# Designing a minibinder for a lipocalin-like domain

The target is a lipocalin-like domain-containing protein from Planctomycetia, possibly a single domain of it. Its site combines an arginine-rich helix, the preceding loop, nearby strands and the N-terminus.

Target sequence: MAIYVGIWKINEDDQYATYEFGPNEDRVGVVRVAKEDGSTEVITEVPDDEKRAYSPCARRKLLLHWRKQEFPDKTCFAS

Starting minibinder, 85 residues: SLDDEVDLLLKLFLYVFWYVIDGKDGEMPEETQELMERYQEKHPKLVKKIEKMLDMDKEEMEKNMDKIFDDFLKDLEEEIEEEEQ

Co-folded model of the target and the binder:
């Protein structure tokens, strides 16, 4: 089974980078990455995602970018 | 590579999570069993945690979903750090 999650930045300041994520642009959640320690906080889950298929993937991918000190405008998780 | 393995371990975690949420009706998918067997020796701590999820029912999983995800993501990060040393 293949999993795809698009991830794109909607805001960034000295302390946080904030991203929308989801299977497409019409079904998005919001997640924030703390620049200090790489912690992620899901602010909004993808609508109608009772199985929570998307937020763990977005958190994992953003953590990888944080470890490389990257905060790209767009990225994705594809498995 | 290490990144590929970590992504497959997350995939394994998600597959087992979904299997439990669906009520554990039927046999666990063959790919899920293969991934579990593949990583049992190299990542025993992570696989053991995934196997323990099979002891939970749907209601228990749903009530503890956020903690279970957070704990697994933290453990996955620790495995990455250990492999990079």
């Amino acid at each position: 089974m293949a999993i795809y999650v698009g991830i794109w930045k909607i805001n960034e300041d000295d302390q946080y980078a904030t991203y929308e994520f989801g299977p497409n642009e019409d079904r998005v959640g919001v997640v924030r990455v703390a620049k200090e320690d790489g912690s992620t906080e899901v602010i909004t889950e993808v609508p109608d995602d009772e199985k929570r298929a998307y937020s763990p993937c977005a958190r994992r991918k953003l953590l990888l970018h944080w470890r490389k000190q990257e905060f790209p405008d767009k990225t994705c998780f594809a498995s | 590579s290490l990144d590929d393995e970590v992504d497959l371990l997350l995939k394994l975690f998600l597959y087992v999570f979904w299997y439990v949420i669906d009520g554990k009706d039927g046999e666990m998918p063959e790919e899920t069993q293969e991934l579990m067997e593949r990583y049992q020796e190299k990542h025993p701590k992570l696989v053991k945690k995934i196997e323990k999820m099979l002891d939970m029912d749907k209601e228990e999983m749903e009530k503890n979903m956020d903690k279970i995800f957070d704990d697994f993501l933290k453990d996955l990060e620790e495995e990455i750090e250990e492999e990079e040393q």

The binder initially meets the site with helices 1 and 4. Every structure here is computed, and every verdict on binding comes from a prediction rather than a measurement.

## The target's N-terminus, K51 and R60

Trial 1 is E31->T, in binder helix 2. In silico, affinity declines relative to the starting design. E31 only grazes the target's M1, and the variant cannot be placed reliably. Threonine is shorter and less suited to helices, but so faint a contact explains little.

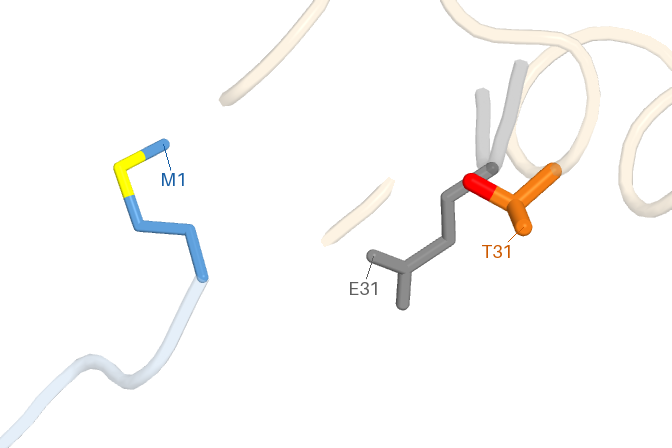
E31->T near target M1, overlaid on the earlier pose, with the old side chain gray, the new one orange and target residues blue. Only one of the repeated predictions is pictured each time, with dashes for its possible hydrogen bonds; some don't hold up in repeat predictions, and the text doesn't count them.

Trial 2 makes D22->A in helix 1. Computationally, this binder compares unfavorably with the best design so far. D22 forms a salt bridge with the target's K51. Alanine has no charge to offer that lysine, which may be why no dependable pose emerges.

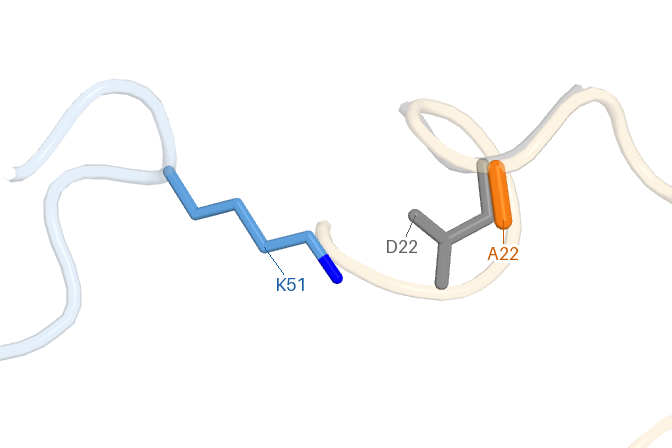
D22->A beside target K51, overlaid on the earlier pose.

Trial 3 tests V6->D, early in helix 1, which leaves predicted binding about where it was. V6 rests against the target's R60. Aspartate might trade that nonpolar contact for charge attraction, but its placement is uncertain. The starting design stays.

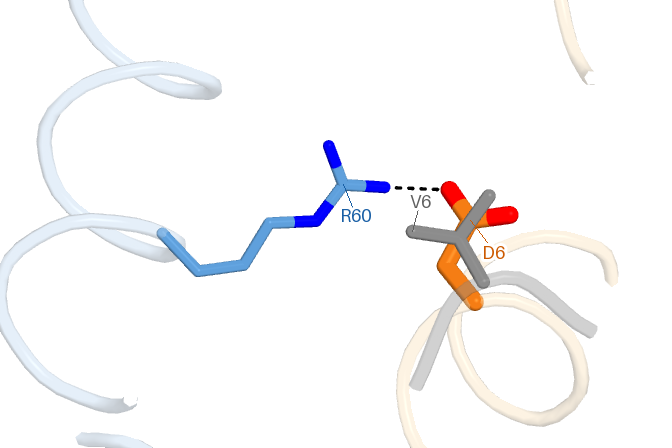
V6->D beside target R60.

Trial 4 puts W18->E into helix 1, and predicted affinity falls. The tryptophan lies against the target's M1, I3, K51 and A53 and hydrogen-bonds to the K51 backbone. Glutamate probably cannot replace that broad ring, even with a lysine nearby, and the variant has no trustworthy pose.

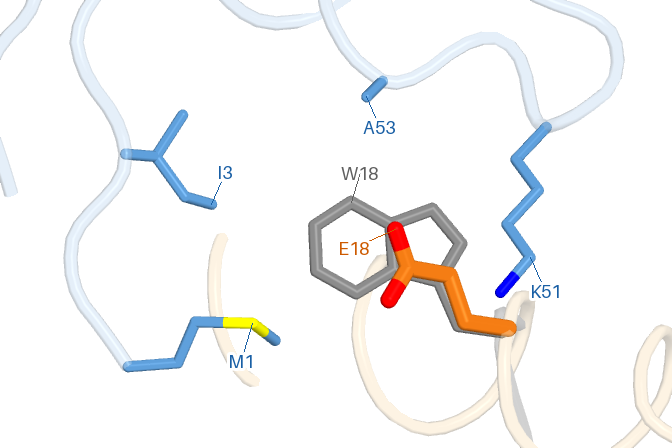
W18->E among target M1, I3, K51 and A53, overlaid on the earlier pose.

In trial 5, the model says D7->F leaves the interface about as strong as before. D7, in helix 1, pairs with the target's R60 and touches F77. Phenylalanine instead meets the target's A2 and I3 in a different pose, where nonpolar contact may offset the lost salt bridge. The substitution is not kept.

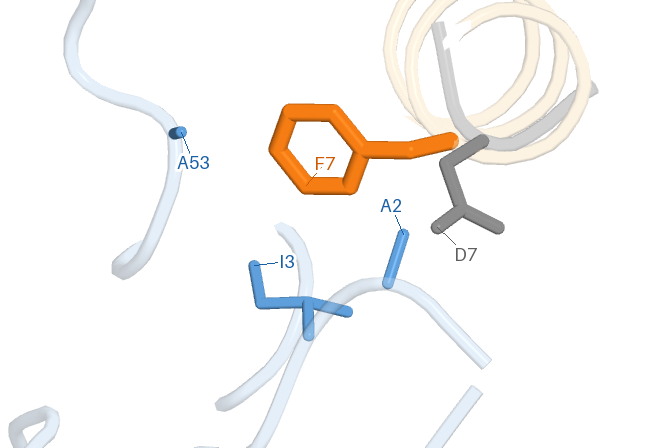
D7->F with target A2, I3 and A53, the old binder overlaid on the new pose.

## Binder helix 4 and the target's arginines

Trial 6 is E81->A. The variant's computed affinity drops below that of the best design so far. E81 only brushes the target's R67, and the alanine variant's pose is unresolved. Weaker long-range attraction is a possible cause, though the contacts do not establish it.

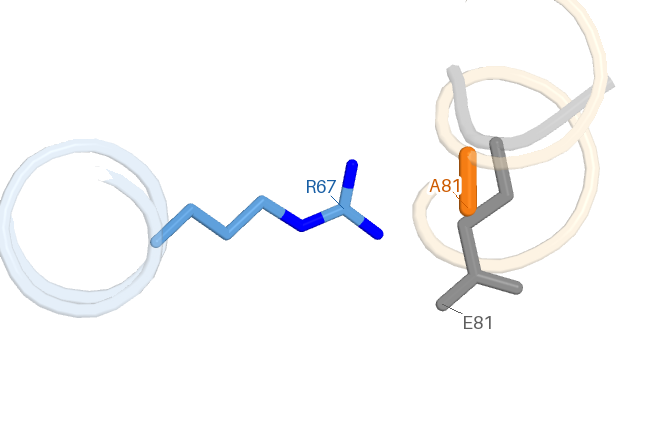
E81->A near target R67.

In trial 7, the binder carrying L73->F binds less well in the calculation. L73 leans on the target's R59, whose long side chain offers a nonpolar stretch. A rigid, larger ring may fit there poorly, and no convincing arrangement is found.

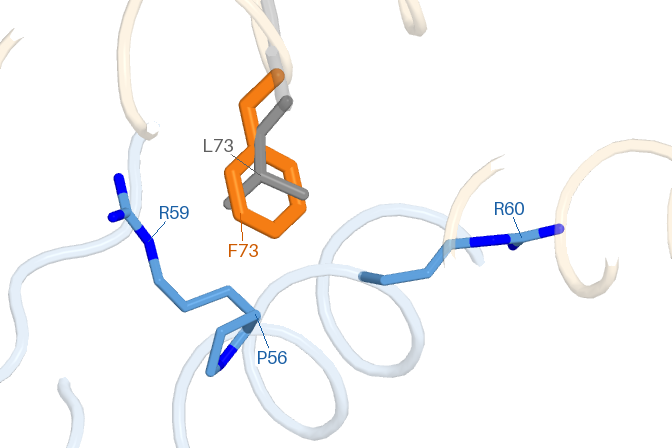
L73->F with target P56, R59 and R60.

Trial 8 makes D66->A, which reduces predicted binding. D66 forms a salt bridge with the target's R52 but also sits near the like-charged E45. Alanine removes both attraction and repulsion, leaving an uncertain pose, so the bridge seems to matter more.

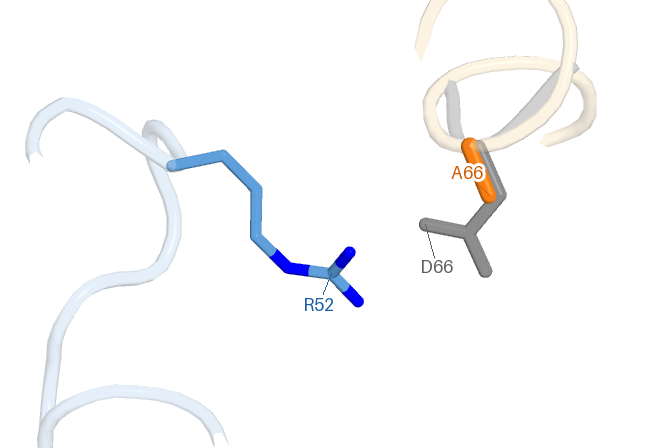
D66->A beside target R52, overlaid on the earlier pose.

## The contact face of binder helix 1

When trial 9 puts L10->W into the binder, expected affinity falls. L10 nestles among the target's P56, C57, R60 and F77. Tryptophan is probably too bulky for this space, and the model cannot seat the variant with confidence.

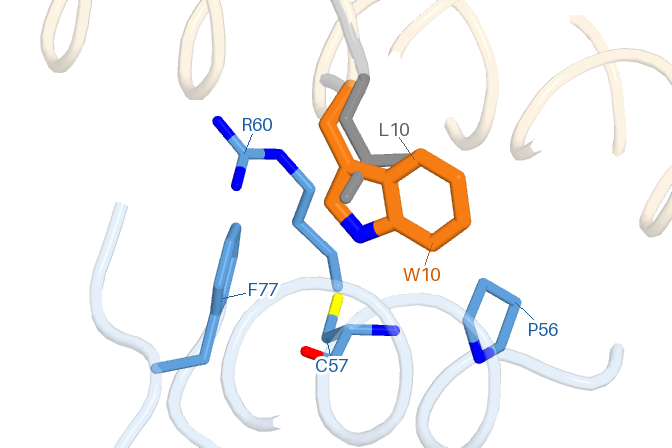
L10->W among target P56, C57, R60 and F77, overlaid on the earlier pose.

In trial 10, the model says L14->N weakens the interface. L14 covers the target's P56, a nonpolar ring with no hydrogen-bond donor. Asparagine's polar amide is likely a poor partner for it, although no reliable pose is available to check.

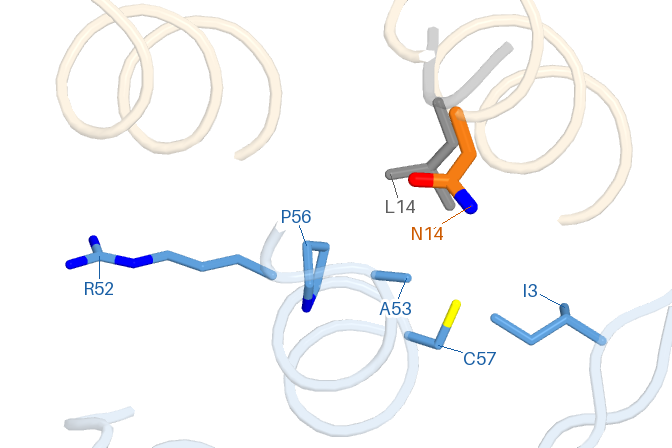
L14->N with target I3, R52, A53, P56 and C57.

Trial 11 is F17->W. In silico, affinity declines relative to the best design so far. F17 lies along the target's K51. Tryptophan remains aromatic but may crowd the lysine, and where this variant sits is unclear.

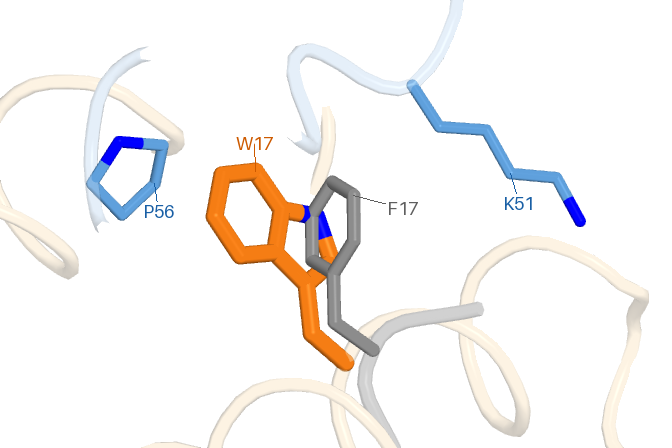
F17->W with target K51 and P56.

Trial 12 makes D7->S, and the computed binding compares unfavorably with the best design so far. Serine gives up the charge that pairs with the target's R60, and its pose is doubtful. Phenylalanine also lacks that charge but finds other contacts, which serine may be too small to make.

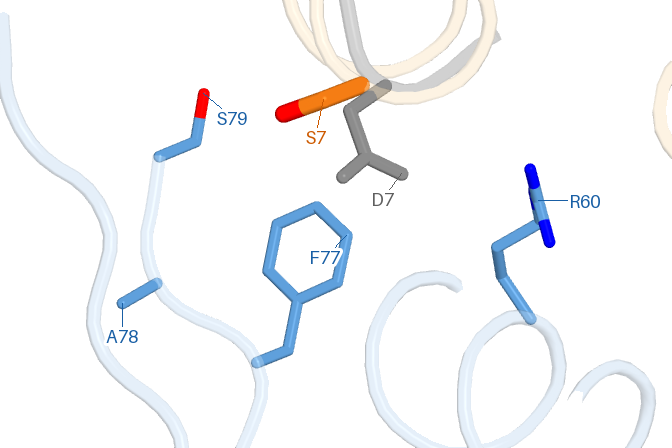
D7->S with target R60, F77, A78 and S79, overlaid on the earlier pose.

Trial 13 introduces Y15->I, which lowers predicted binding. Y15 rests on the target's M1 and hydrogen-bonds to its backbone. Isoleucine has neither the ring nor the hydroxyl, so either loss could contribute. The variant has no well-defined placement.

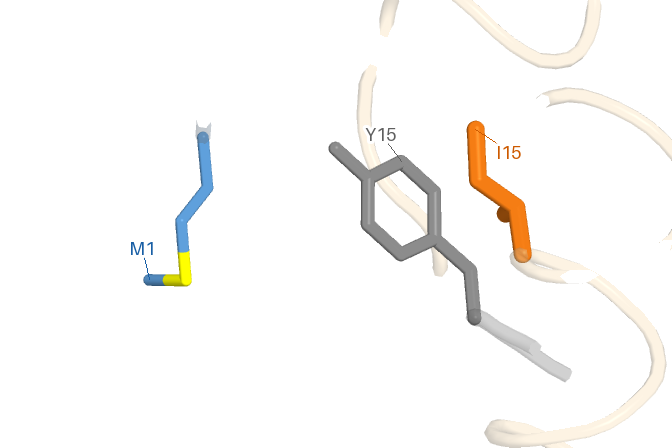
Y15->I beside target M1.

## Around the target's M1, F77 and R60

When trial 14 puts K11->V into helix 1, predicted affinity rises sharply. K11 hydrogen-bonds to the backbone of the target's M1, whereas valine sits against both M1 and F77. A compact hydrophobic side chain plausibly suits these neighbors better, and it removes a positive charge facing an arginine-rich site.

Elsewhere, binder D3 gains a salt bridge with the target's R60 and contact with L64, and binder L12 reaches M1. Binder V6 loses its hold on R60, Y15 its hydrogen bond to M1, and W18 its contact with M1. The gain may therefore reflect a broader adjustment. This variant becomes the best design so far.

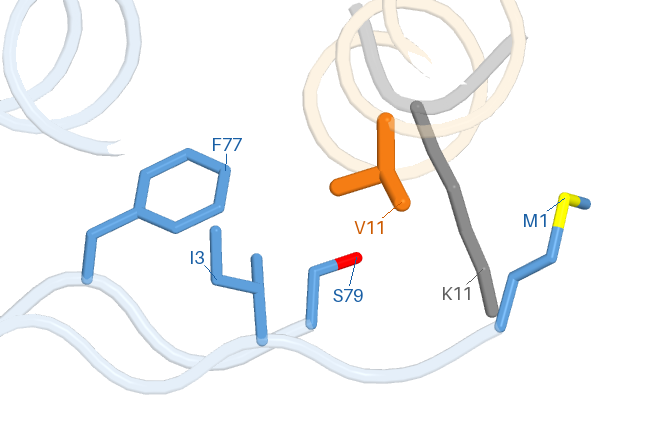
K11->V with target M1, I3, F77 and S79.

Trial 15 adds Y39->M, in helix 2, and the model says the interface weakens relative to the K11->V design. Neither side chain touches the target consistently. Binder D3 gains a backbone hydrogen bond to the target's R60, V6 regains R60, and Y15 recovers its bond to M1. However, binder L12 leaves M1 and E77 loses a salt bridge with R60. The effect may run through the binder's own packing, and Y39 stays.

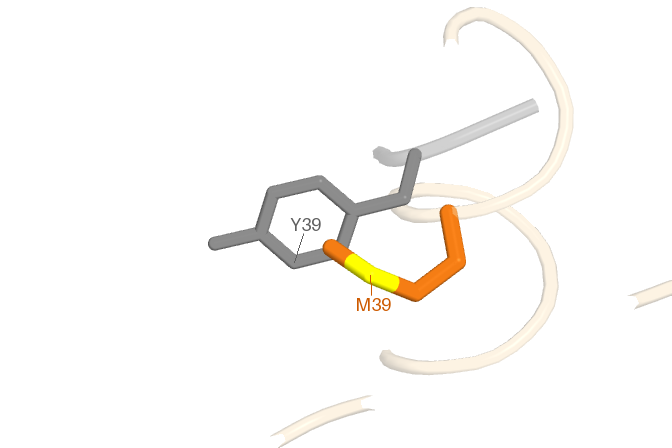
Y39->M, with no target residue close enough to draw.

Trial 16 adds V6->L to the K11->V design. In silico, affinity improves over the best design so far. Both side chains only skim the target's R60. Binder D3 gains a backbone hydrogen bond to R60 but leaves L64, and binder E77 loses its bridge to R60. These contacts do not clearly explain the gain. Leucine's preference for helices, stronger than that of valine or aspartate, might help. The substitution is kept.

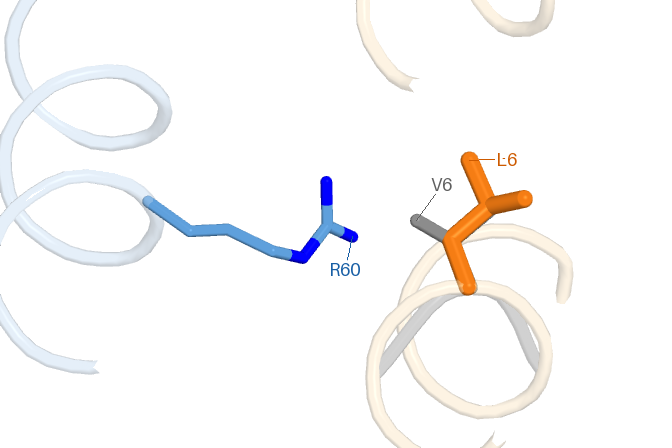
V6->L beside target R60.

## The assembled interface

The overall best design carries K11->V and V6->L. It is predicted to bind far better than the start, with a confidently modelled interface.

Final sequence: SLDDELDLLLVLFLYVFWYVIDGKDGEMPEETQELMERYQEKHPKLVKKIEKMLDMDKEEMEKNMDKIFDDFLKDLEEEIEEEEQ

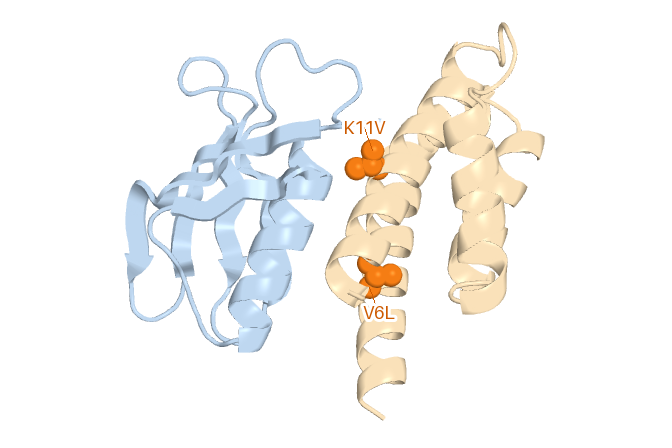
The final complex, with the target pale blue, the binder pale orange and side chains that differ from the start as orange spheres.

The predictions favor a hydrophobic face on binder helix 1. L10 and L14 cover the target's surface around P56, V11 meets M1 and F77, L12 and Y15 flank M1, and W18 lies on K51 and bonds to its backbone. From helix 4, M65, F69 and L73 rest on the target's R52, P56 and R59, respectively. Leucine is favored at binder position 6 despite little direct contact.

Around this face, the predictions favor acids opposite the target's basic residues: binder D7 with R60, D22 with K51, D66 with R52, D70 with R59, and E77 and E84 with R67. Of these, only D7, D22 and D66 are tested. Binder E31 also bonds to the target's M1 backbone in the final model, and E81, Y39 and Y15 each fare better than their one tested replacement.

The predictions argue against larger rings at binder positions 10, 17 and 73, polar replacements at 14 and 18, and small neutral residues in place of the paired acids. The largest computed gain comes from a compact nonpolar side chain at binder position 11, against the target's M1 and F77.